# Tuning an antibody against a phage tail assembly chaperone-like protein

The target is a phage tail assembly chaperone-like domain-containing protein from Gammaproteobacteria.

Target (residues unprefixed): MTVYQTEEMIVQSKWGDVRYARAILLKQADEMVNIANDKGEDSALFRQYRQSLRDIPQTYDNPDDIIWPAKPTL

Starting antibody Fv (heavy chain H:, light chain L:, each numbered sequentially): VH: QVQLVQSGAEVQKPGASVKVSCKASGYPLRLPFINWVRQATGQGLEWMGWMIIKWGITGYAQKFQGRVTLTRNTSISTAYMELTSLRSEDTAVYYCATRGHYGDEYGNYLHYWGQGTLVTVSS VL: DIQLTQSPSSLSASVGDSVTITCRASQGIGNDLAWYQQRPGKVPEVLIYAASSLQSGVPSRFSGSGSGTDFTLTISSLQPEDVATYYCQKEDKPTVTFGQGTRLEIK

All structures and outcomes here are computed predictions, and none is confirmed by experiment.

## Charged positions and the heavy-chain loops

Q: Does the L:aspartate 92 to glycine mutant outperform the reference, our best design so far?

A: No, it is predicted to underperform. L:Asp92 has no steady target contact, yet the mutant cannot be placed reliably. Contacts don't explain this, though glycine may loosen the loop.

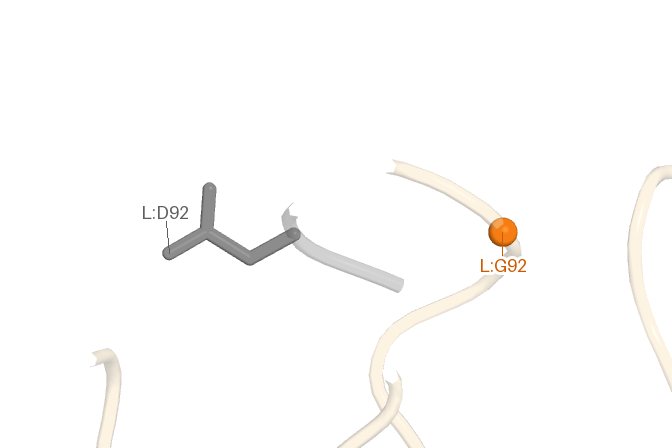
L:aspartate 92 to glycine, overlaid on the reference pose, with old side chains gray, new ones orange and target residues, where drawn, blue. Only one of the repeated predictions is pictured each time, with dashes for its possible hydrogen bonds; the text follows the consensus of the predictions, so the two can differ.

Q: Is H:lysine 54 to histidine likely to hurt the interaction?

A: Yes, the prediction worsens. H:Lys54 forms a salt bridge with target Asp64, while the mutant's position is uncertain. Shorter and mostly neutral, histidine probably cannot maintain that pairing.

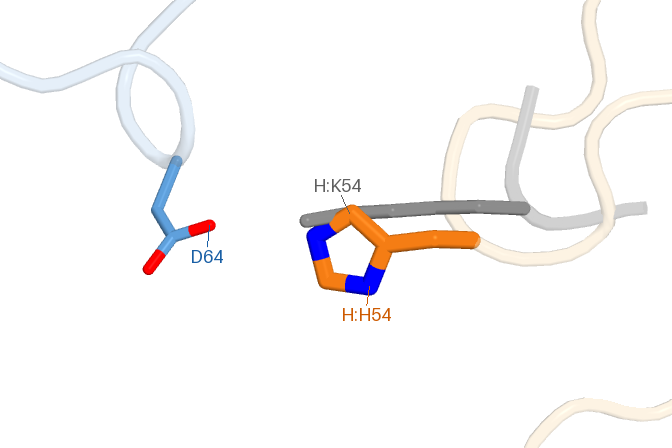
H:lysine 54 to histidine, with target Asp64.

Q: Is binding better or worse with H:arginine 30 to lysine plus H:threonine 58 to valine?

A: Worse; predicted binding drops. H:Arg30 hydrogen-bonds to Ser13 and forms a salt bridge with Asp17, while H:Thr58 grazes Gln28. The mutant has no dependable pose, and either change could be responsible.

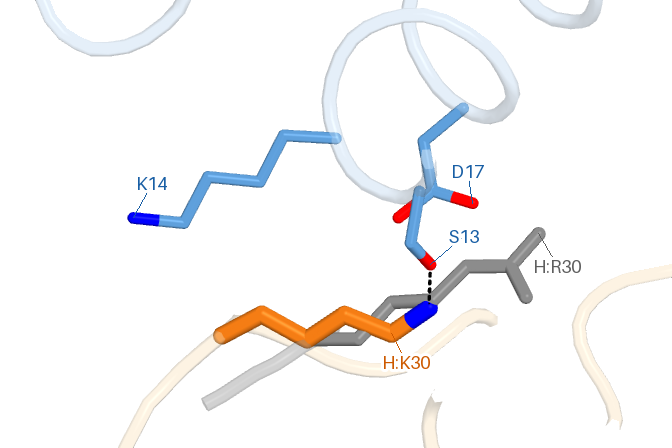
H:arginine 30 to lysine, with target Ser13, Lys14 and Asp17.

Q: Does H:isoleucine 52 to tyrosine beat the reference?

A: No, it is expected to do worse. H:Ile52 rests against Ala21, whereas the mutant finds no clear placement. An aromatic ring may be too bulky so close to the target helix.

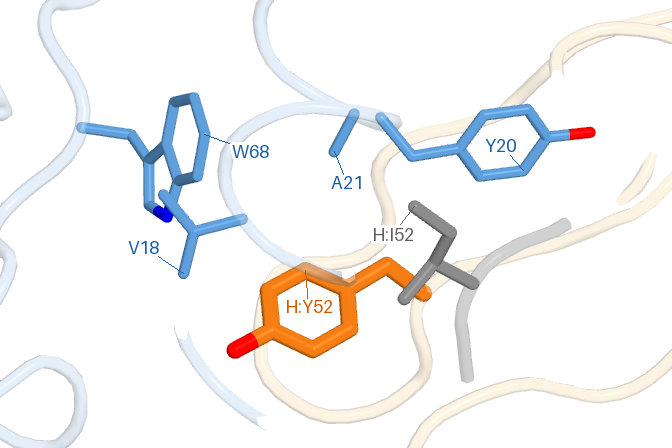
H:isoleucine 52 to tyrosine, with target Val18, Tyr20, Ala21 and Trp68.

Q: Would H:tryptophan 55 to tyrosine plus H:arginine 99 to lysine harm the interaction?

A: Yes, the modelled interaction suffers. H:Trp55 covers Asp17, Val18, Ala21 and Trp68, and H:Arg99 pairs with the charge of Asp17. Changing both leaves the pose uncertain and their effects inseparable.

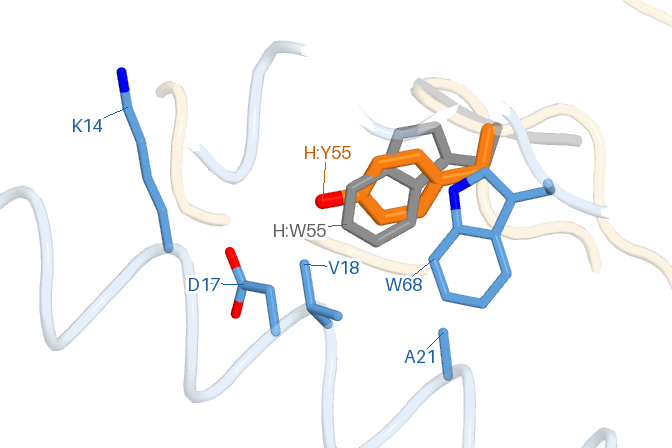
H:tryptophan 55 to tyrosine, with target Asp17, Val18, Ala21 and Trp68.

## The nonpolar surface from Tyr20 to Trp68

Q: Does H:phenylalanine 33 to tryptophan plus L:lysine 93 to isoleucine bind better or worse?

A: Neither; the prediction is about the same. H:Trp33 keeps phenylalanine's contact with Tyr20 and also reaches Ile24. L:Ile93 lies against both, as lysine does, and adds a backbone hydrogen bond to Lys27. The extra contacts bring no net gain, so neither change is kept.

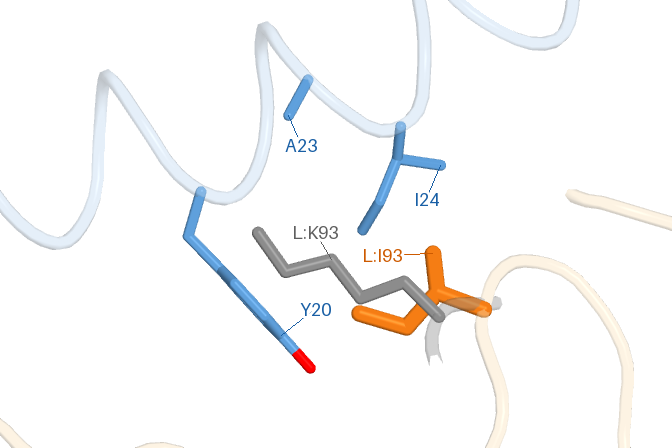
L:lysine 93 to isoleucine, with target Tyr20, Ala23 and Ile24.

Q: Does H:proline 32 to asparagine plus H:isoleucine 57 to leucine outperform the reference?

A: Yes, it is predicted to, and it becomes the new reference. Neither residue at H:32 steadily touches the target, and H:Leu57 meets Leu25 and Trp68 just as isoleucine does. Leucine's branching may suit this greasy patch, or removing proline may relax the loop, but neither change can take sole credit.

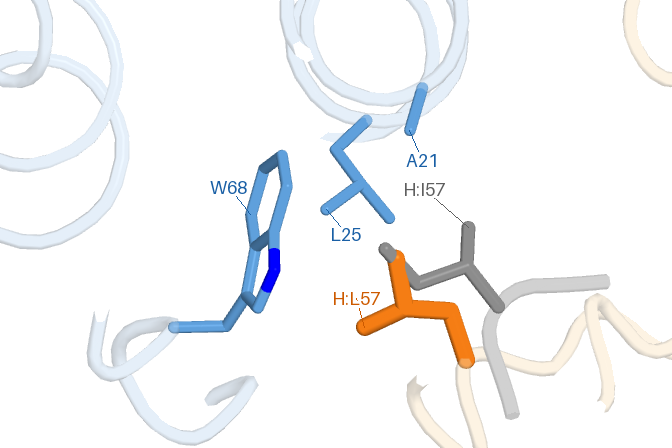
H:isoleucine 57 to leucine, with target Ala21, Leu25 and Trp68.

## Around Ile24, Lys27 and Lys71

Q: Is L:proline 94 to isoleucine likely to hurt?

A: No, the computed interaction stays about the same, and proline remains. L:Pro94 contacts Ile24 and Gln28, and isoleucine adds Lys27 and Glu31. H:Tyr106 gains contact with Tyr20, but L:Lys93 loses its backbone hydrogen bond to Lys27, so gains and losses may cancel.

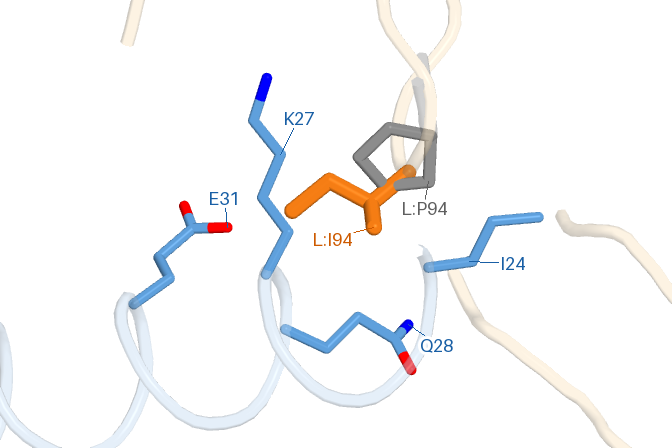
L:proline 94 to isoleucine, with target Ile24, Lys27, Gln28 and Glu31.

Q: Is L:aspartate 92 to glutamate better or worse for binding?

A: Worse; modelled binding drops. In the current reference, L:Asp92 forms a salt bridge with Lys27, which glutamate only brushes. The charge is unchanged, suggesting that side-chain length matters.

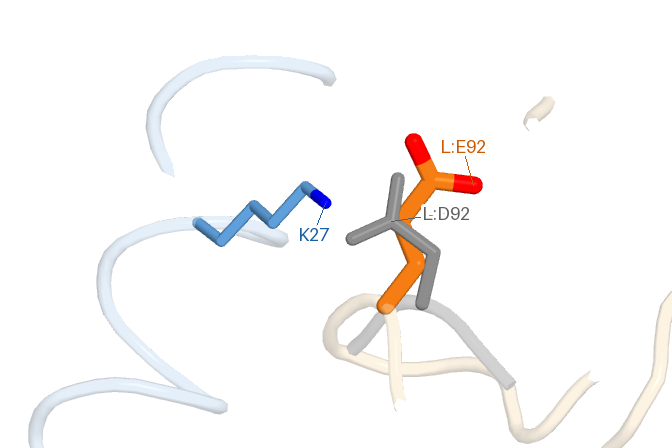
L:aspartate 92 to glutamate, with target Lys27.

Q: Does H:threonine 58 to proline improve on the reference?

A: No, it is predicted to do far worse. H:Thr58 now makes a backbone hydrogen bond to Lys71, and the mutant cannot be positioned with confidence. Proline may distort the local shape that supports this bond.

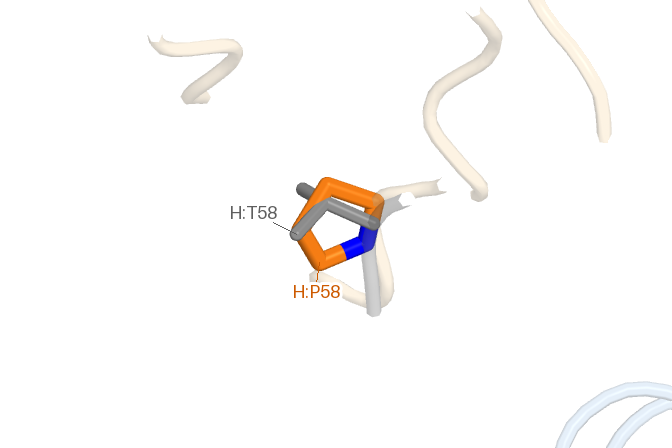
H:threonine 58 to proline, overlaid on the reference pose.

Q: Would H:tryptophan 50 to tyrosine weaken the interaction?

A: Yes, the predicted loss is large. H:Trp50 sits against Ile24, and no convincing complex emerges with tyrosine. The smaller ring probably cannot replace tryptophan's broad nonpolar face.

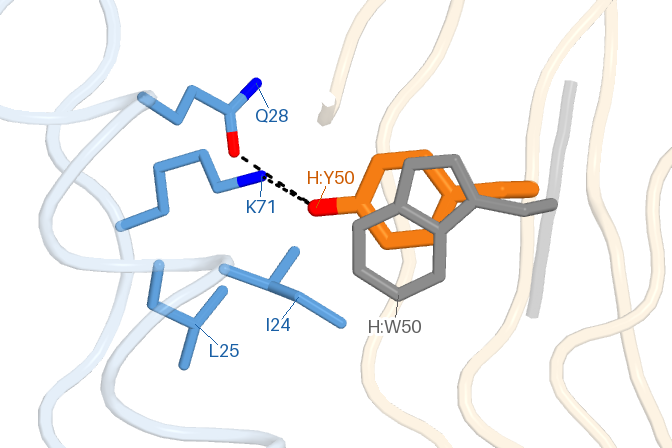
H:tryptophan 50 to tyrosine, with target Ile24, Leu25, Gln28 and Lys71.

Q: On its own, does L:lysine 93 to isoleucine bind better or worse?

A: Worse; expected binding falls. Isoleucine preserves the backbone hydrogen bond to Lys27 and adds contact with Ile24, while H:Arg30 loses a hydrogen bond to Ser13. The local contacts don't explain the decline.

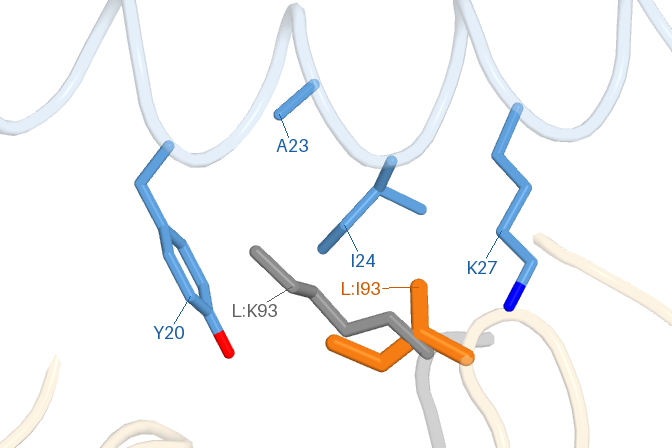
L:lysine 93 to isoleucine, with target Tyr20, Ala23, Ile24 and Lys27.

## The salt bridges and CDR-H2

Q: Does H:arginine 30 to glutamine plus L:aspartate 92 to tyrosine beat the reference?

A: No, the prediction is far worse, with no reliable pose. In the reference, H:Arg30 hydrogen-bonds to Ser13 and pairs with Asp17, while L:Asp92 pairs with Lys27. Neutral replacements cannot form either salt bridge, a plausible cause, though each one's share is unknown.

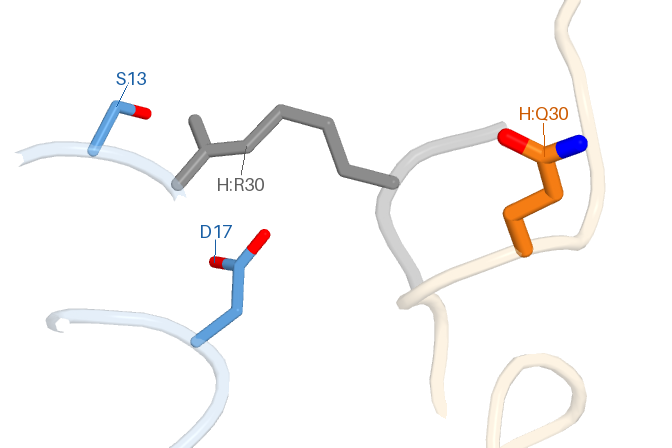
H:arginine 30 to glutamine, overlaid on the reference pose, with target Ser13 and Asp17.

Q: Is H:tryptophan 55 to tyrosine alone likely to hurt?

A: Yes, computed binding weakens. Tyrosine retains Ala21 and Trp68 but gives up tryptophan's contacts with Asp17 and Val18. A new salt bridge from H:Lys54 to Asp17 apparently cannot make up for the reduced coverage.

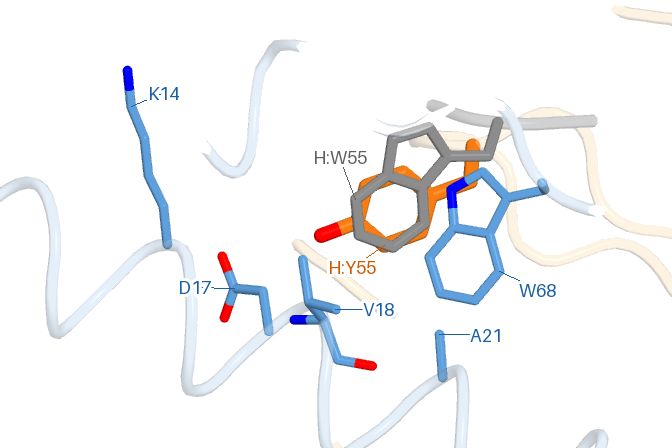
H:tryptophan 55 to tyrosine, with target Asp17, Val18, Ala21 and Trp68.

Q: Does the H:threonine 58 to serine mutant bind the target better or worse than the reference?

A: Far worse; predicted binding drops sharply and the pose becomes uncertain. Serine could in principle keep the backbone hydrogen bond to Lys71, so that contact alone is no explanation. As with proline, losing threonine's particular shape may unsettle the loop.

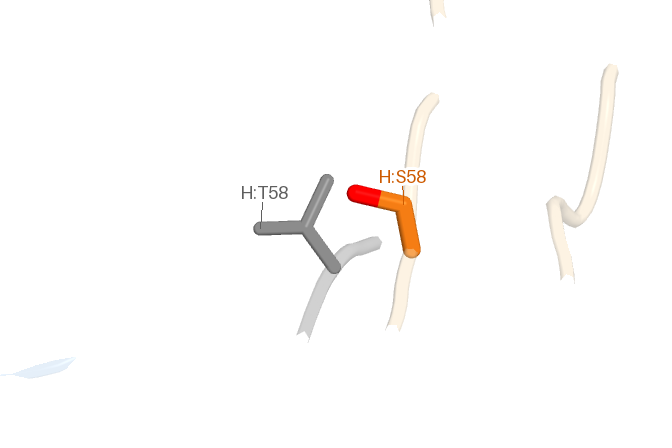
H:threonine 58 to serine in close-up.

## CDR-H3 and CDR-L3

Q: Does H:arginine 99 to valine outperform the reference?

A: Yes, it is predicted to, and the change is carried forward. H:Arg99 no longer pairs with Asp17 in the reference and only skims Tyr20, as does valine. H:Tyr106 gains contact with Tyr20, while H:Arg30 loses a hydrogen bond to Ser13. The benefit may be indirect, with a compact side chain helping the loop settle.

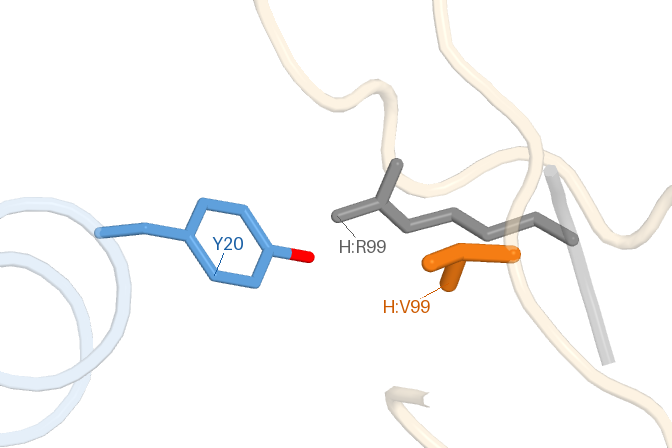
H:arginine 99 to valine, with target Tyr20.

Q: Would H:histidine 101 to lysine harm the interaction?

A: Yes, modelled binding declines. Neither side chain has a steady target contact, but H:Phe33 and H:Tyr106 both lose their packing against Tyr20. Histidine may help hold those rings in place.

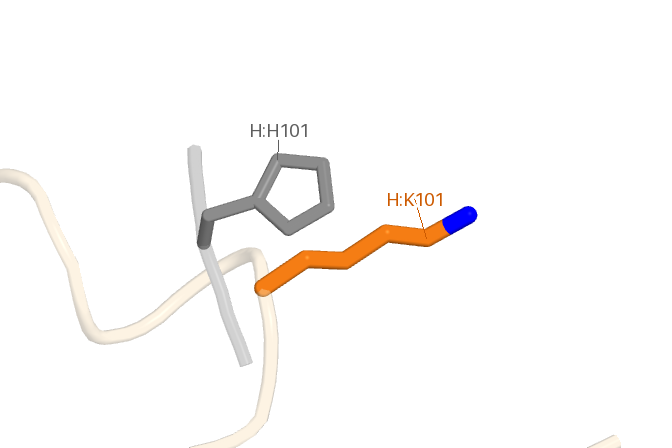
H:histidine 101 to lysine in close-up.

Q: Is binding better or worse with L:proline 94 to glycine?

A: Better; predicted binding improves, and the change is kept. Here L:Pro94 lies against Lys27 and Gln28, whereas glycine only grazes Ile24. Neighboring L:Lys93 shifts from Tyr20 to Ala23. Since isoleucine's added contacts bring no gain at L:94, backbone freedom may matter more than bulk.

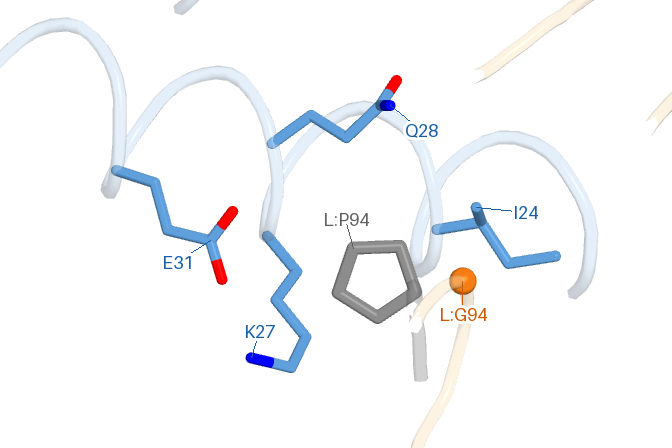
L:proline 94 to glycine, with target Ile24, Lys27, Gln28 and Glu31.

## The whole interface

The best design combines H:proline 32 to asparagine, H:isoleucine 57 to leucine, H:arginine 99 to valine and L:proline 94 to glycine. It is predicted to bind far better than the start, with moderate confidence in the modelled interface.

Final sequence: VH: QVQLVQSGAEVQKPGASVKVSCKASGYPLRLNFINWVRQATGQGLEWMGWMIIKWGLTGYAQKFQGRVTLTRNTSISTAYMELTSLRSEDTAVYYCATVGHYGDEYGNYLHYWGQGTLVTVSS VL: DIQLTQSPSSLSASVGDSVTITCRASQGIGNDLAWYQQRPGKVPEVLIYAASSLQSGVPSRFSGSGSGTDFTLTISSLQPEDVATYYCQKEDKGTVTFGQGTRLEIK

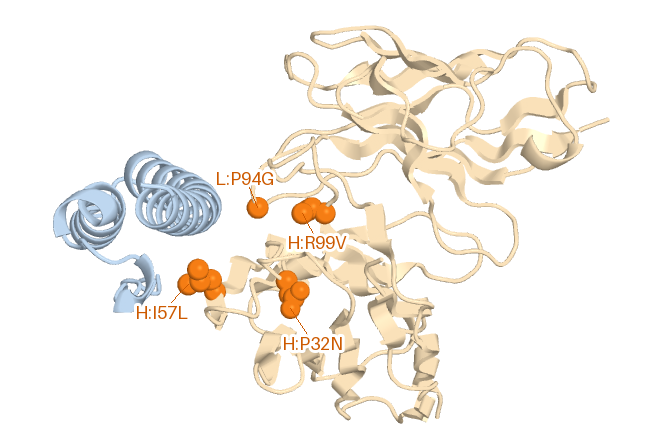
The final complex, with the target pale blue, the binder pale orange and changed side chains as orange spheres.

The predictions favor a nonpolar surface laid along the target helix from Val18 to Leu25 and onto Trp68. That means tryptophans at H:50 and H:55, aliphatic side chains at H:52 and H:57, and the rings of H:Phe33 and H:Tyr106 against Tyr20. Polar contacts complete it: H:Arg30 with Ser13 and Asp17, the short acid L:Asp92 with Lys27, and the backbone of H:Thr58 with Lys71.

They also favor valine at H:99, histidine at H:101 and glycine at L:94, probably for loop shape. They argue against shrinking the tryptophans, putting a bulky ring at H:52, disturbing the salt bridges or replacing H:Thr58, even with something as similar as serine.